Student: How does a binder grip a helical surface that is greasy at one end and acidic at the other, where water competes for every charged group? The target is the extracellular membrane CFEM domain-containing protein from Pyricularia, and the binder is a 93-residue minibinder.

Target sequence: MKTTFFALVGAVFATVALAGKTTSICMSVYNKQLTDSTICTKAGAEYLGNGICCIDSSKAIQKATYESNCDEQSGTVKDTGNACS

Starting binder: MMRLMRQVRRLVSALFESLGIEDGRLEEEVIQEAQRIVAQNVNDPDRAIAKVREYFYRRLRPDSQEAMGYIEEALGHIHMSIERHNARVRASQ

The predicted pose of the binder on its target:
């Protein structure tokens, strides 16, 4: 009986989308990471240094603003997916 | 103009997510109307935003301070997108 519950719990964990905050970067058309921290901080997101922004998935407008700030510098956002804060 | 329209679409989609509205036909209708209003009024950002605000309230009918807050947040970022677009156009002349 307990083994069945463990298997169900494991499957649930494997299919749960990441909640909370995950890292993103802004990539230029030249395949270089843009490190201007204002791309991140002007969206109200936490800047982790080295061009890495901590995006809160529960704040859709923050994410869209970050994407727009990146787009303004001709970049494309890449969700790197690492948990942050 | 393509960047500005892309940014408007992104911000309206984020607004719908924040409002919890799961209606893809309504979302596309609102995106396209917001894009049209912005395009037609790009040279007067305050007017563009006043018209988009009026449209959002008429079409979405927010019923809470929280919903109104999301709308105003999106409008603020759309306003910034218009101003950035106009600055780029001026710089290229």
């Amino acid at each position: 009986m307990k083994t069945t519950f463990f298997a169900l719990v494991g499957a649930v964990f494997a299919t749960v989308a990441l909640a909370g905050k995950t890292t993103s970067i802004c990539m230029s058309v030249y395949n270089k990471q843009l490190t201007d921290s204002t791309i991140c901080t002007k969206a109200g997101a936490e800047y982790l240094g080295n061009g890495i922004c901590c995006i809160d998935s529960s704040k859709a407008i923050q994410k869209a603003t970050y994407e727009s700030n990146c787009d303004e510098q001709s970049g494309t956002v890449k969700d790197t997916g690492n948990a942050c804060s | 103009m393509m960047r500005l329209m892309r940014q408007v679409r992104r911000l309206v989609s984020a607004l719908f997510e924040s409002l919890g509205i799961e209606d893809g036909r309504l979302e596309e209708e609102v995106i396209q109307e917001a894009q049209r209003i912005v395009a037609q009024n790009v040279n007067d950002p305050d007017r563009a935003i006043a018209k988009v605000r009026e449209y959002f309230y008429r079409r979405l009918r927010p019923d809470s301070q929280e919903a109104m807050g999301y709308i105003e947040e999106a409008l603020g970022h759309i306003h910034m997108s218009i101003e950035r677009h106009n600055a780029r156009v001026r710089a290229s002349q």

Tutor: Every structure and effect we discuss comes from a computed prediction, not a measurement. The target's site runs from nonpolar Ala60, Ile61 and Ala64, through polar Thr65, Ser68 and Asn69, to acidic Asp71 and Glu72, with Glu67 alongside. The binder lays helices 1 and 4 against it. Each mutant is made from the best design so far, which we call the reference.

Student: True or false: p.Ala14Met in the binder would favor binding.

Tutor: False; it is predicted to disfavor binding. Ala14, on helix 1, nestles against the target's Ala60 and Ile61. With methionine, the binder docks differently, and this position meets the target's Val29 and Tyr30. The original spot probably lacks room for a long side chain.

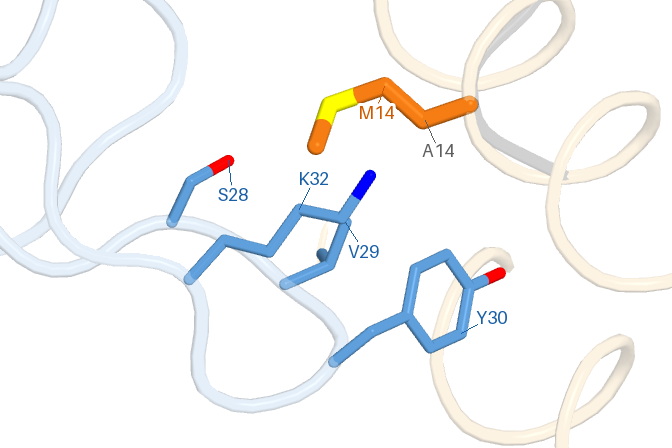
Binder p.Ala14Met, with the old binder laid onto the new pose, showing the old side chain in gray, the new in orange, and target Ser28, Val29, Tyr30 and Lys32 in blue. These views use one predicted model apiece and draw its polar contacts as dashes; the discussion ignores those that don't recur across predictions.

Student: Is p.Arg6Leu bad news for binding?

Tutor: Yes, predicted binding suffers badly. Arg6, on helix 1, forms a salt bridge with the target's Asp71. Leucine has no charge to offer that carboxylate, which may be why no reliable docking arrangement emerges.

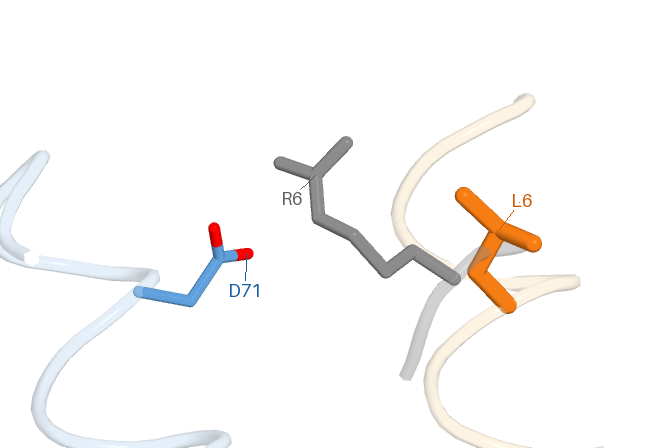
Binder p.Arg6Leu, shown with target Asp71.

Student: With p.Arg10His, is binding tightened or loosened?

Tutor: Greatly loosened, by the look of the prediction. From helix 1, Arg10 lies against the target's Ala64 and Glu67, pairs with the charges of Glu67 and Asp71, and hydrogen-bonds to Ser68. The mutant cannot be placed with confidence. Histidine, shorter and mostly neutral, presumably cannot span those partners.

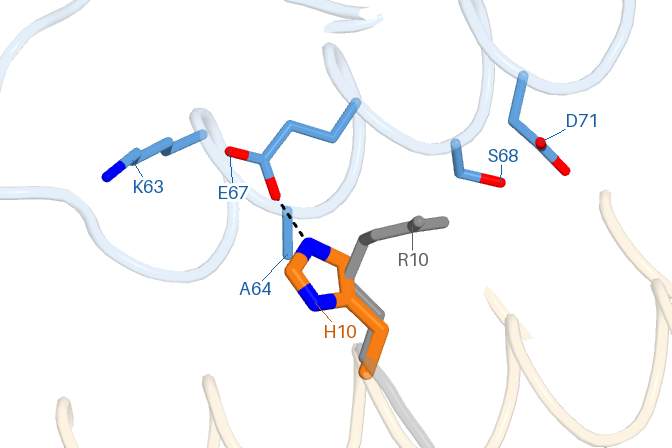
Binder p.Arg10His, with target Lys63, Ala64, Glu67, Ser68 and Asp71.

Student: Does p.Glu28Arg make this binder stickier?

Tutor: Yes, it is predicted to be stickier, and it becomes the reference. Position 28, on helix 2, has no lasting contact with the target before or after, so contacts do not explain the gain. A more positive binder may suit the acidic patch from a distance.

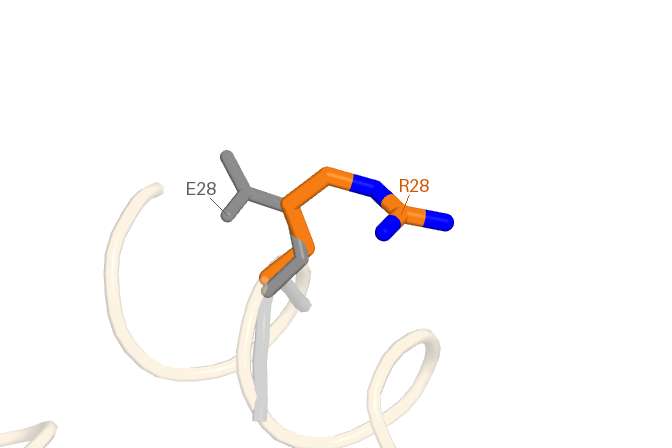
Binder p.Glu28Arg, with no target residue near enough to draw.

Student: In the model, does p.Tyr70Glu tighten or loosen the complex?

Tutor: It loosens the modelled complex severely. Tyr70, on helix 4, rests on the target's Ile61, whereas the mutant finds no dependable pose. An aromatic ring can shield isoleucine from water, while a carboxylate is probably costly to bury there.

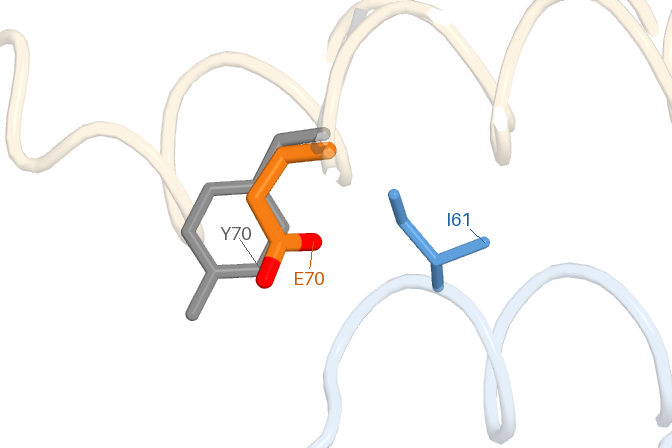
Binder p.Tyr70Glu, shown with target Ile61.

Student: How should p.Glu17Val rank against the reference?

Tutor: Above it in predicted binding, so Val17 is carried forward with Arg28. Both glutamate and valine at this helix 1 position touch the target's Ala60, and the binder's Leu11 now reaches the target's Ala64. Valine plausibly suits alanine's methyl group better, and it also removes a negative charge.

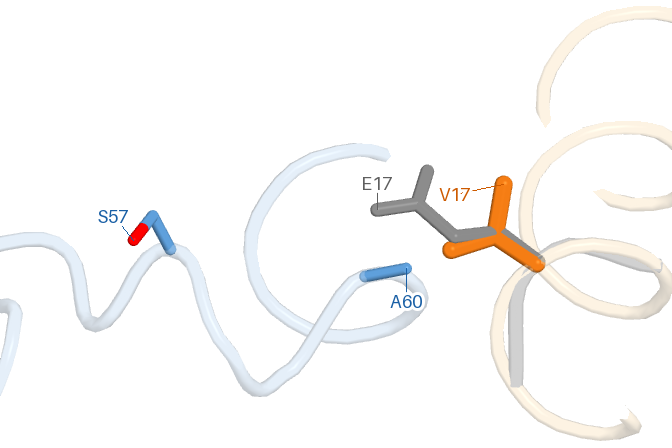
Binder p.Glu17Val, with target Ser57 and Ala60.

Student: True or false: p.Gln7Ser would favor binding.

Tutor: False; computed binding weakens. In this reference, Gln7 on helix 1 lies against the target's Ser68 and hydrogen-bonds to Glu72. Serine bonds to Ser68 but seems too short to reach Glu72. The binder's Arg3 also loses its hold on the target's Asp71, salt bridge included.

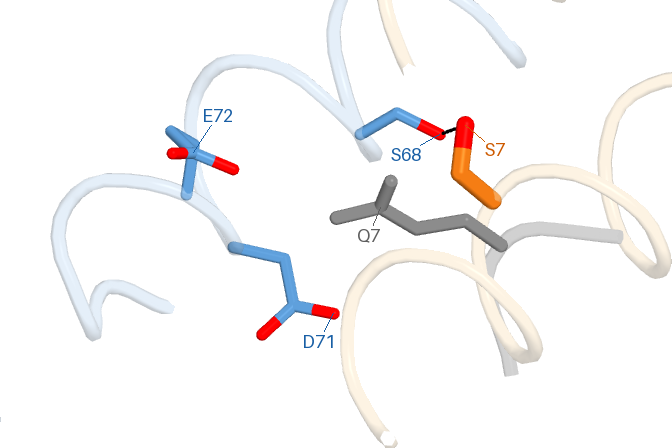
Binder p.Gln7Ser, with target Ser68, Asp71 and Glu72.

Student: Is p.Val52Ile bad news?

Tutor: No, the prediction is about neutral, and Val52 stays. Neither side chain, on helix 3, steadily touches the target. The binder's Arg3 gains a hydrogen bond to the backbone of the target's Glu72, without evident benefit.

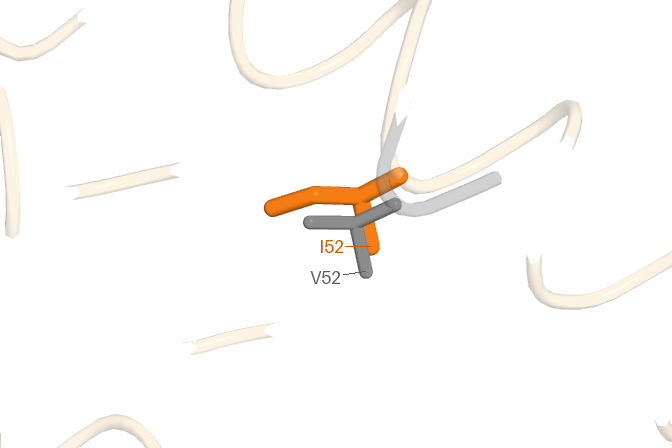
Binder p.Val52Ile, with no target residue within drawing range.

Student: With p.Gln7Glu and p.Arg84His together, is binding tightened or loosened?

Tutor: Much loosened in the prediction, with no trustworthy pose. In the reference, Gln7 hydrogen-bonds to the target's Glu72, while Arg84 on helix 4 forms a salt bridge with that same residue and bonds to the target's Asn69. Adding a negative charge and removing a positive one beside Glu72 looks unfavorable, but we cannot apportion the blame.

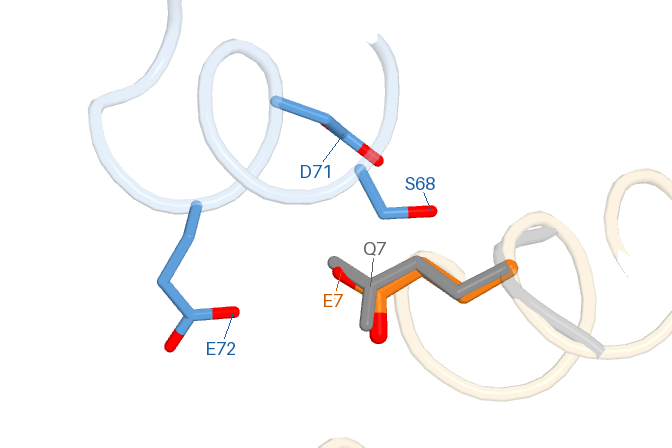
Binder p.Gln7Glu, with the mutant laid onto the earlier pose, and target Ser68, Asp71 and Glu72.

Student: Do p.Gln32Arg and p.His77Ala together make the binder stickier?

Tutor: Yes, far stickier in the model, and both enter the reference. Position 32, on helix 2, makes no steady target contact either way. On helix 4, Ala77 keeps histidine's packing against the target's Thr65 but gives up its hydrogen bond. The binder's Gln7 gains a bond to target Asp71, and binder Ser18 meets target Ile61. The binder's Arg3 trades its salt bridge and backbone bond with target Asp71 for a backbone bond with Glu72. A smaller residue may let the helices settle, or the added charge may help; neither substitution is tested alone.

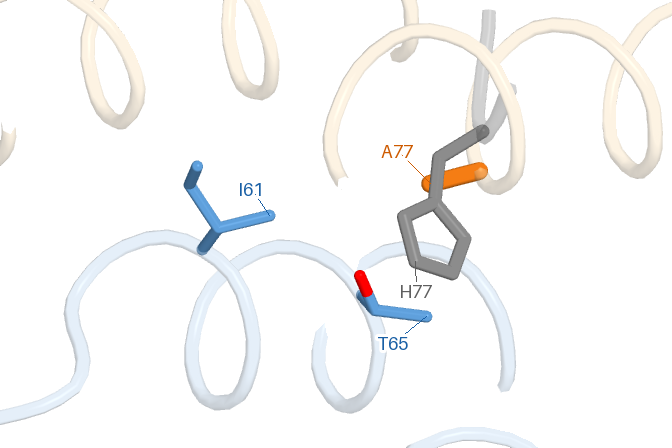
Binder p.His77Ala, with target Ile61 and Thr65.

Student: Do p.Leu11Met and p.Arg88Met together tighten or loosen the complex?

Tutor: They loosen the modelled complex. Met11, on helix 1, keeps leucine's contact with the target's Ala64 and adds Thr65. Met88, on helix 4, loses arginine's salt bridge to the target's Glu72. Among other shifts, the binder's Gln7 and Arg10 lose hydrogen bonds to target Glu72 and Ser68 respectively, and binder Arg84 approaches the target's similarly charged Lys42. The missing salt bridge is a plausible cause, though either substitution could be responsible.

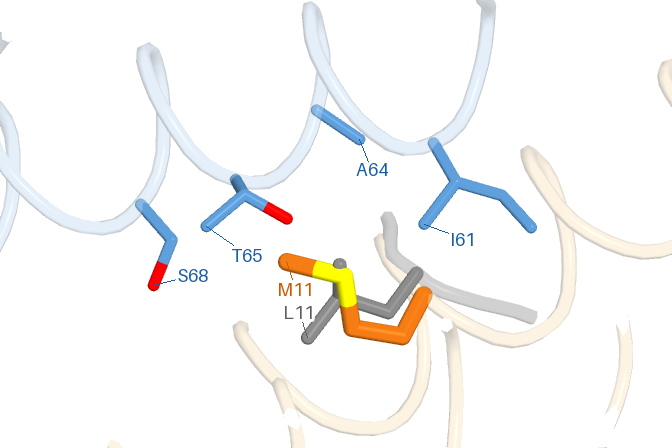
Binder p.Leu11Met, with target Ile61, Ala64, Thr65 and Ser68.

Student: Where should p.Arg10Val rank?

Tutor: Far below the reference in predicted binding. Valine still touches the target's Ala64, but the salt bridges to Glu67 and Asp71 and the hydrogen bond to Ser68 are gone. Nonpolar contact alone appears insufficient here.

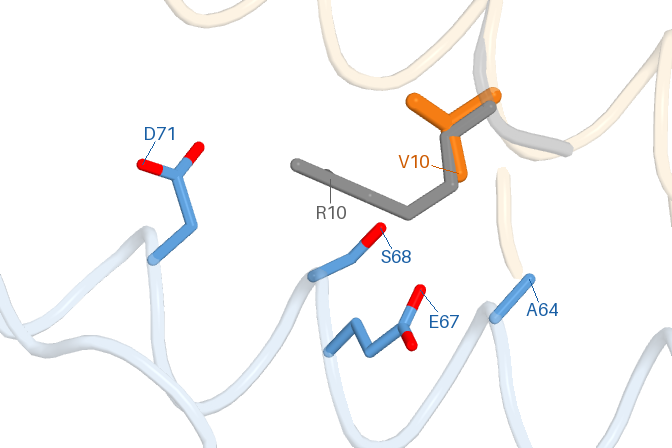
Binder p.Arg10Val, with target Ala64, Glu67, Ser68 and Asp71.

Student: True or false: p.Arg6Lys would favor binding.

Tutor: False; it is predicted to disfavor binding strongly. Lysine keeps the salt bridge to the target's Asp71, so the contacts leave this unexplained. Arginine's flat guanidinium group may meet a carboxylate with a geometry that lysine's amine cannot reproduce.

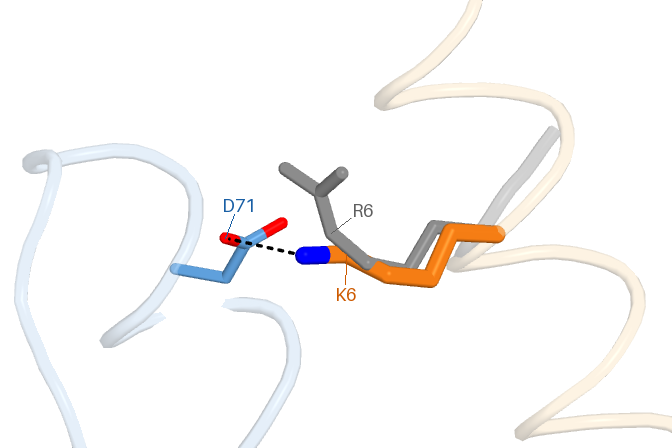
Binder p.Arg6Lys, shown with target Asp71.

Student: Is p.Leu15Phe bad news for binding?

Tutor: Yes, computed binding suffers greatly. Leu15, on helix 1, only grazes the target's Ile61, while phenylalanine sits against it. That added contact does not account for the loss; perhaps the bulky ring disturbs the binder's own packing.

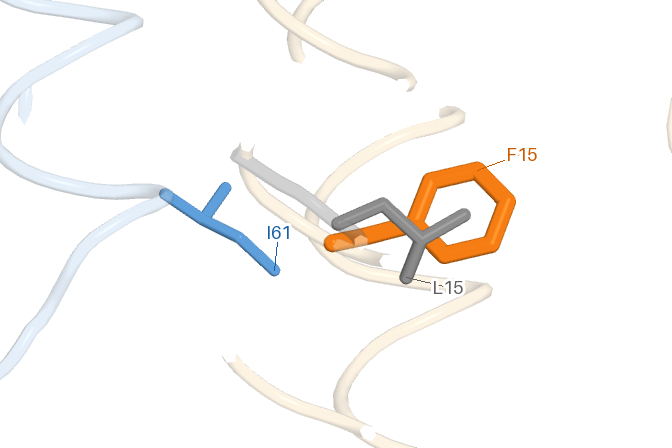
Binder p.Leu15Phe, shown with target Ile61.

Student: With p.Arg10Lys, is binding tightened or loosened?

Tutor: Loosened, going by the prediction. Lysine merely brushes the target's Ala64 and Glu67, without arginine's salt bridges or its bond to Ser68. The loss is milder than with valine, suggesting that charge helps but arginine's reach and shape also matter.

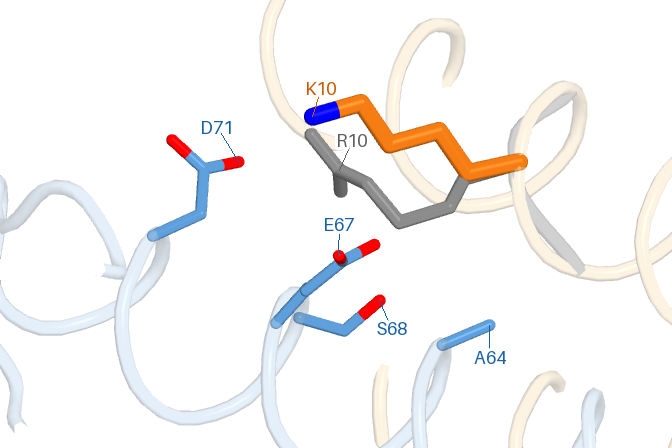
Binder p.Arg10Lys, with target Ala64, Glu67, Ser68 and Asp71.

Student: Does p.Met80Tyr make the binder stickier?

Tutor: No, about equally sticky in the model, so Met80 stays. On helix 4, tyrosine keeps methionine's contact with the target's Lys42 and adds Asn69, while binder Leu11 reaches target Thr65. However, the binder's Arg84 lets go of Asn69, and its Arg3 loses a hydrogen bond to target Ser74. The gains and losses may cancel.

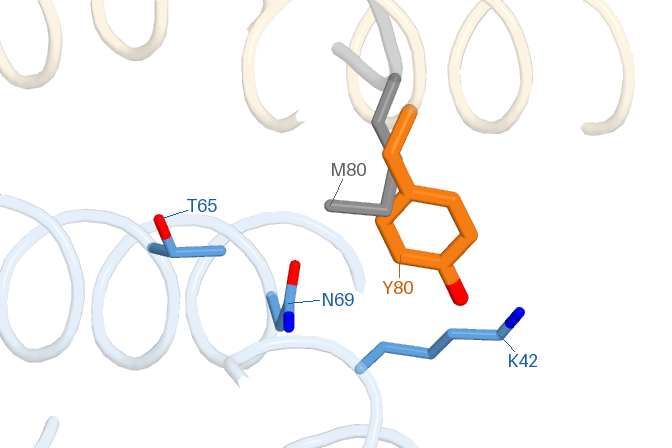
Binder p.Met80Tyr, with target Lys42, Thr65 and Asn69.

Student: Does p.Gln7Tyr tighten or loosen the complex?

Tutor: It loosens the computed complex sharply. Gln7 now hydrogen-bonds to the target's Asp71, Glu72 and Ser68 backbone. Tyrosine lies against these residues but bonds only to Glu72. The binder's Arg3 gains a salt bridge to Glu72 yet leaves target Asp71 and Ser74, and binder Ser18 parts from target Ile61. The ring may be nudging the helix out of position.

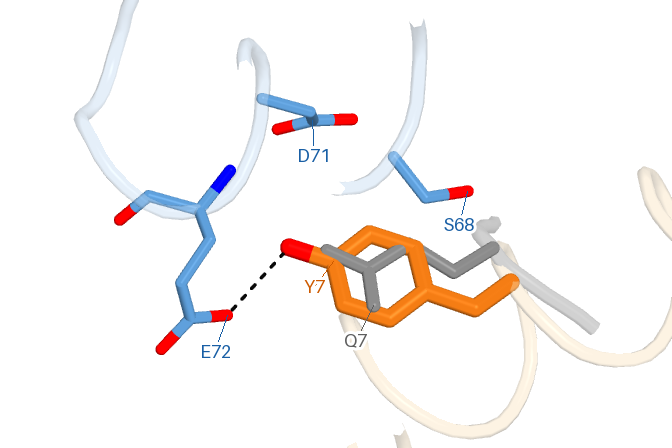
Binder p.Gln7Tyr, with target Ser68, Asp71 and Glu72.

Student: How should p.Gln7Ser rank when made in the current reference?

Tutor: Far below it in predicted binding. Serine offers just a hydrogen bond to the target's Ser68, and the binder's Arg3 and Ser18 lose contact with target Asp71 and Ile61 respectively. The penalty is larger than before, possibly because glutamine now has a richer network to lose.

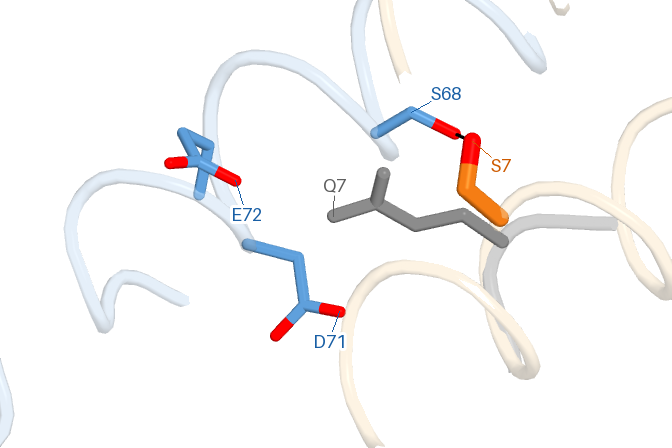
Binder p.Gln7Ser, shown with target Ser68, Asp71 and Glu72.

Student: True or false: p.Val17Glu with p.Arg28Glu, restoring both starting glutamates, would favor binding.

Tutor: False; predicted binding falls steeply. Position 17 still touches the target's Ala60, and position 28 still has no steady partner, so contacts give no explanation. The result agrees with the earlier single substitutions and suggests that negative charge is unwelcome at these positions, though their shares here are unknown.

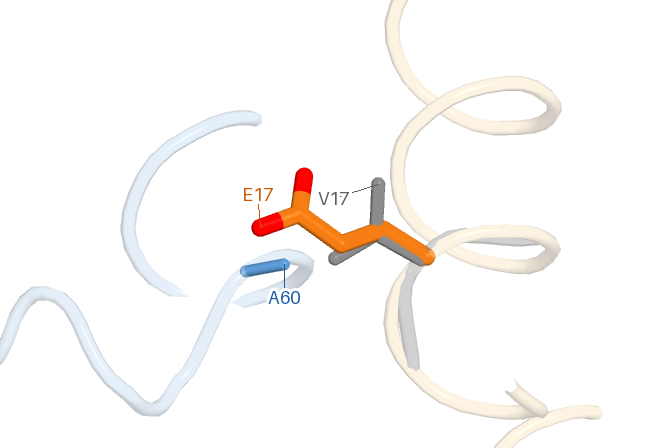
Binder p.Val17Glu, shown with target Ala60.

Student: Which design is best overall?

Tutor: The one carrying p.Glu17Val, p.Glu28Arg, p.Gln32Arg and p.His77Ala. It is predicted to bind far better than the starting design, with a confidently modelled interface.

Final binder: MMRLMRQVRRLVSALFVSLGIEDGRLEREVIREAQRIVAQNVNDPDRAIAKVREYFYRRLRPDSQEAMGYIEEALGAIHMSIERHNARVRASQ

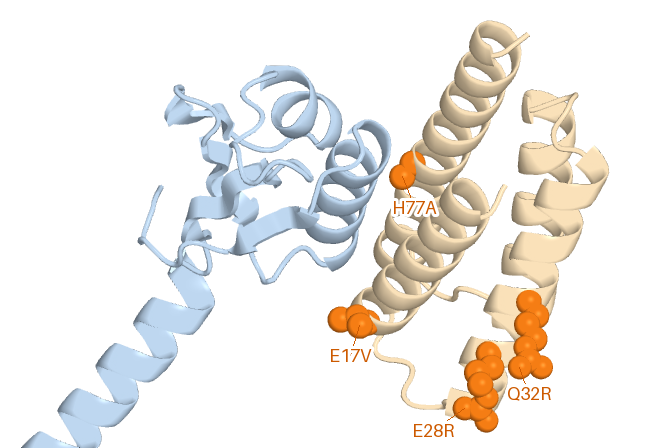
The whole final complex, with the target in pale blue, the binder in pale orange, and side chains that differ from the start as orange spheres.

Student: What does this target want from a binder?

Tutor: The predictions favor arginine at binder positions 6 and 10, both facing the target's Asp71 and the latter also Glu67. Even lysine falls short at either. They favor glutamine at binder position 7, bonding to target Ser68, Asp71 and Glu72. The binder's Arg3, Arg84 and Arg88 gather around Glu72, though their individual worth is untested.

Over the target's Ala60, Ile61 and Ala64, the favored binder surface is largely nonpolar and closely fitted, with small Ala14, Val17, Leu11 and aromatic Tyr70. Away from the interface, the binder's Arg28 is preferred to glutamate, while Arg32 and the interfacial Ala77 are supported only as a pair.

The predictions argue against extra bulk at binder positions 14 and 15, serine or tyrosine at 7, and glutamate at 17, 28 or 70. They favor side chains whose size and hydrogen-bonding geometry fit the site, since keeping a charge or adding a contact does not by itself suffice.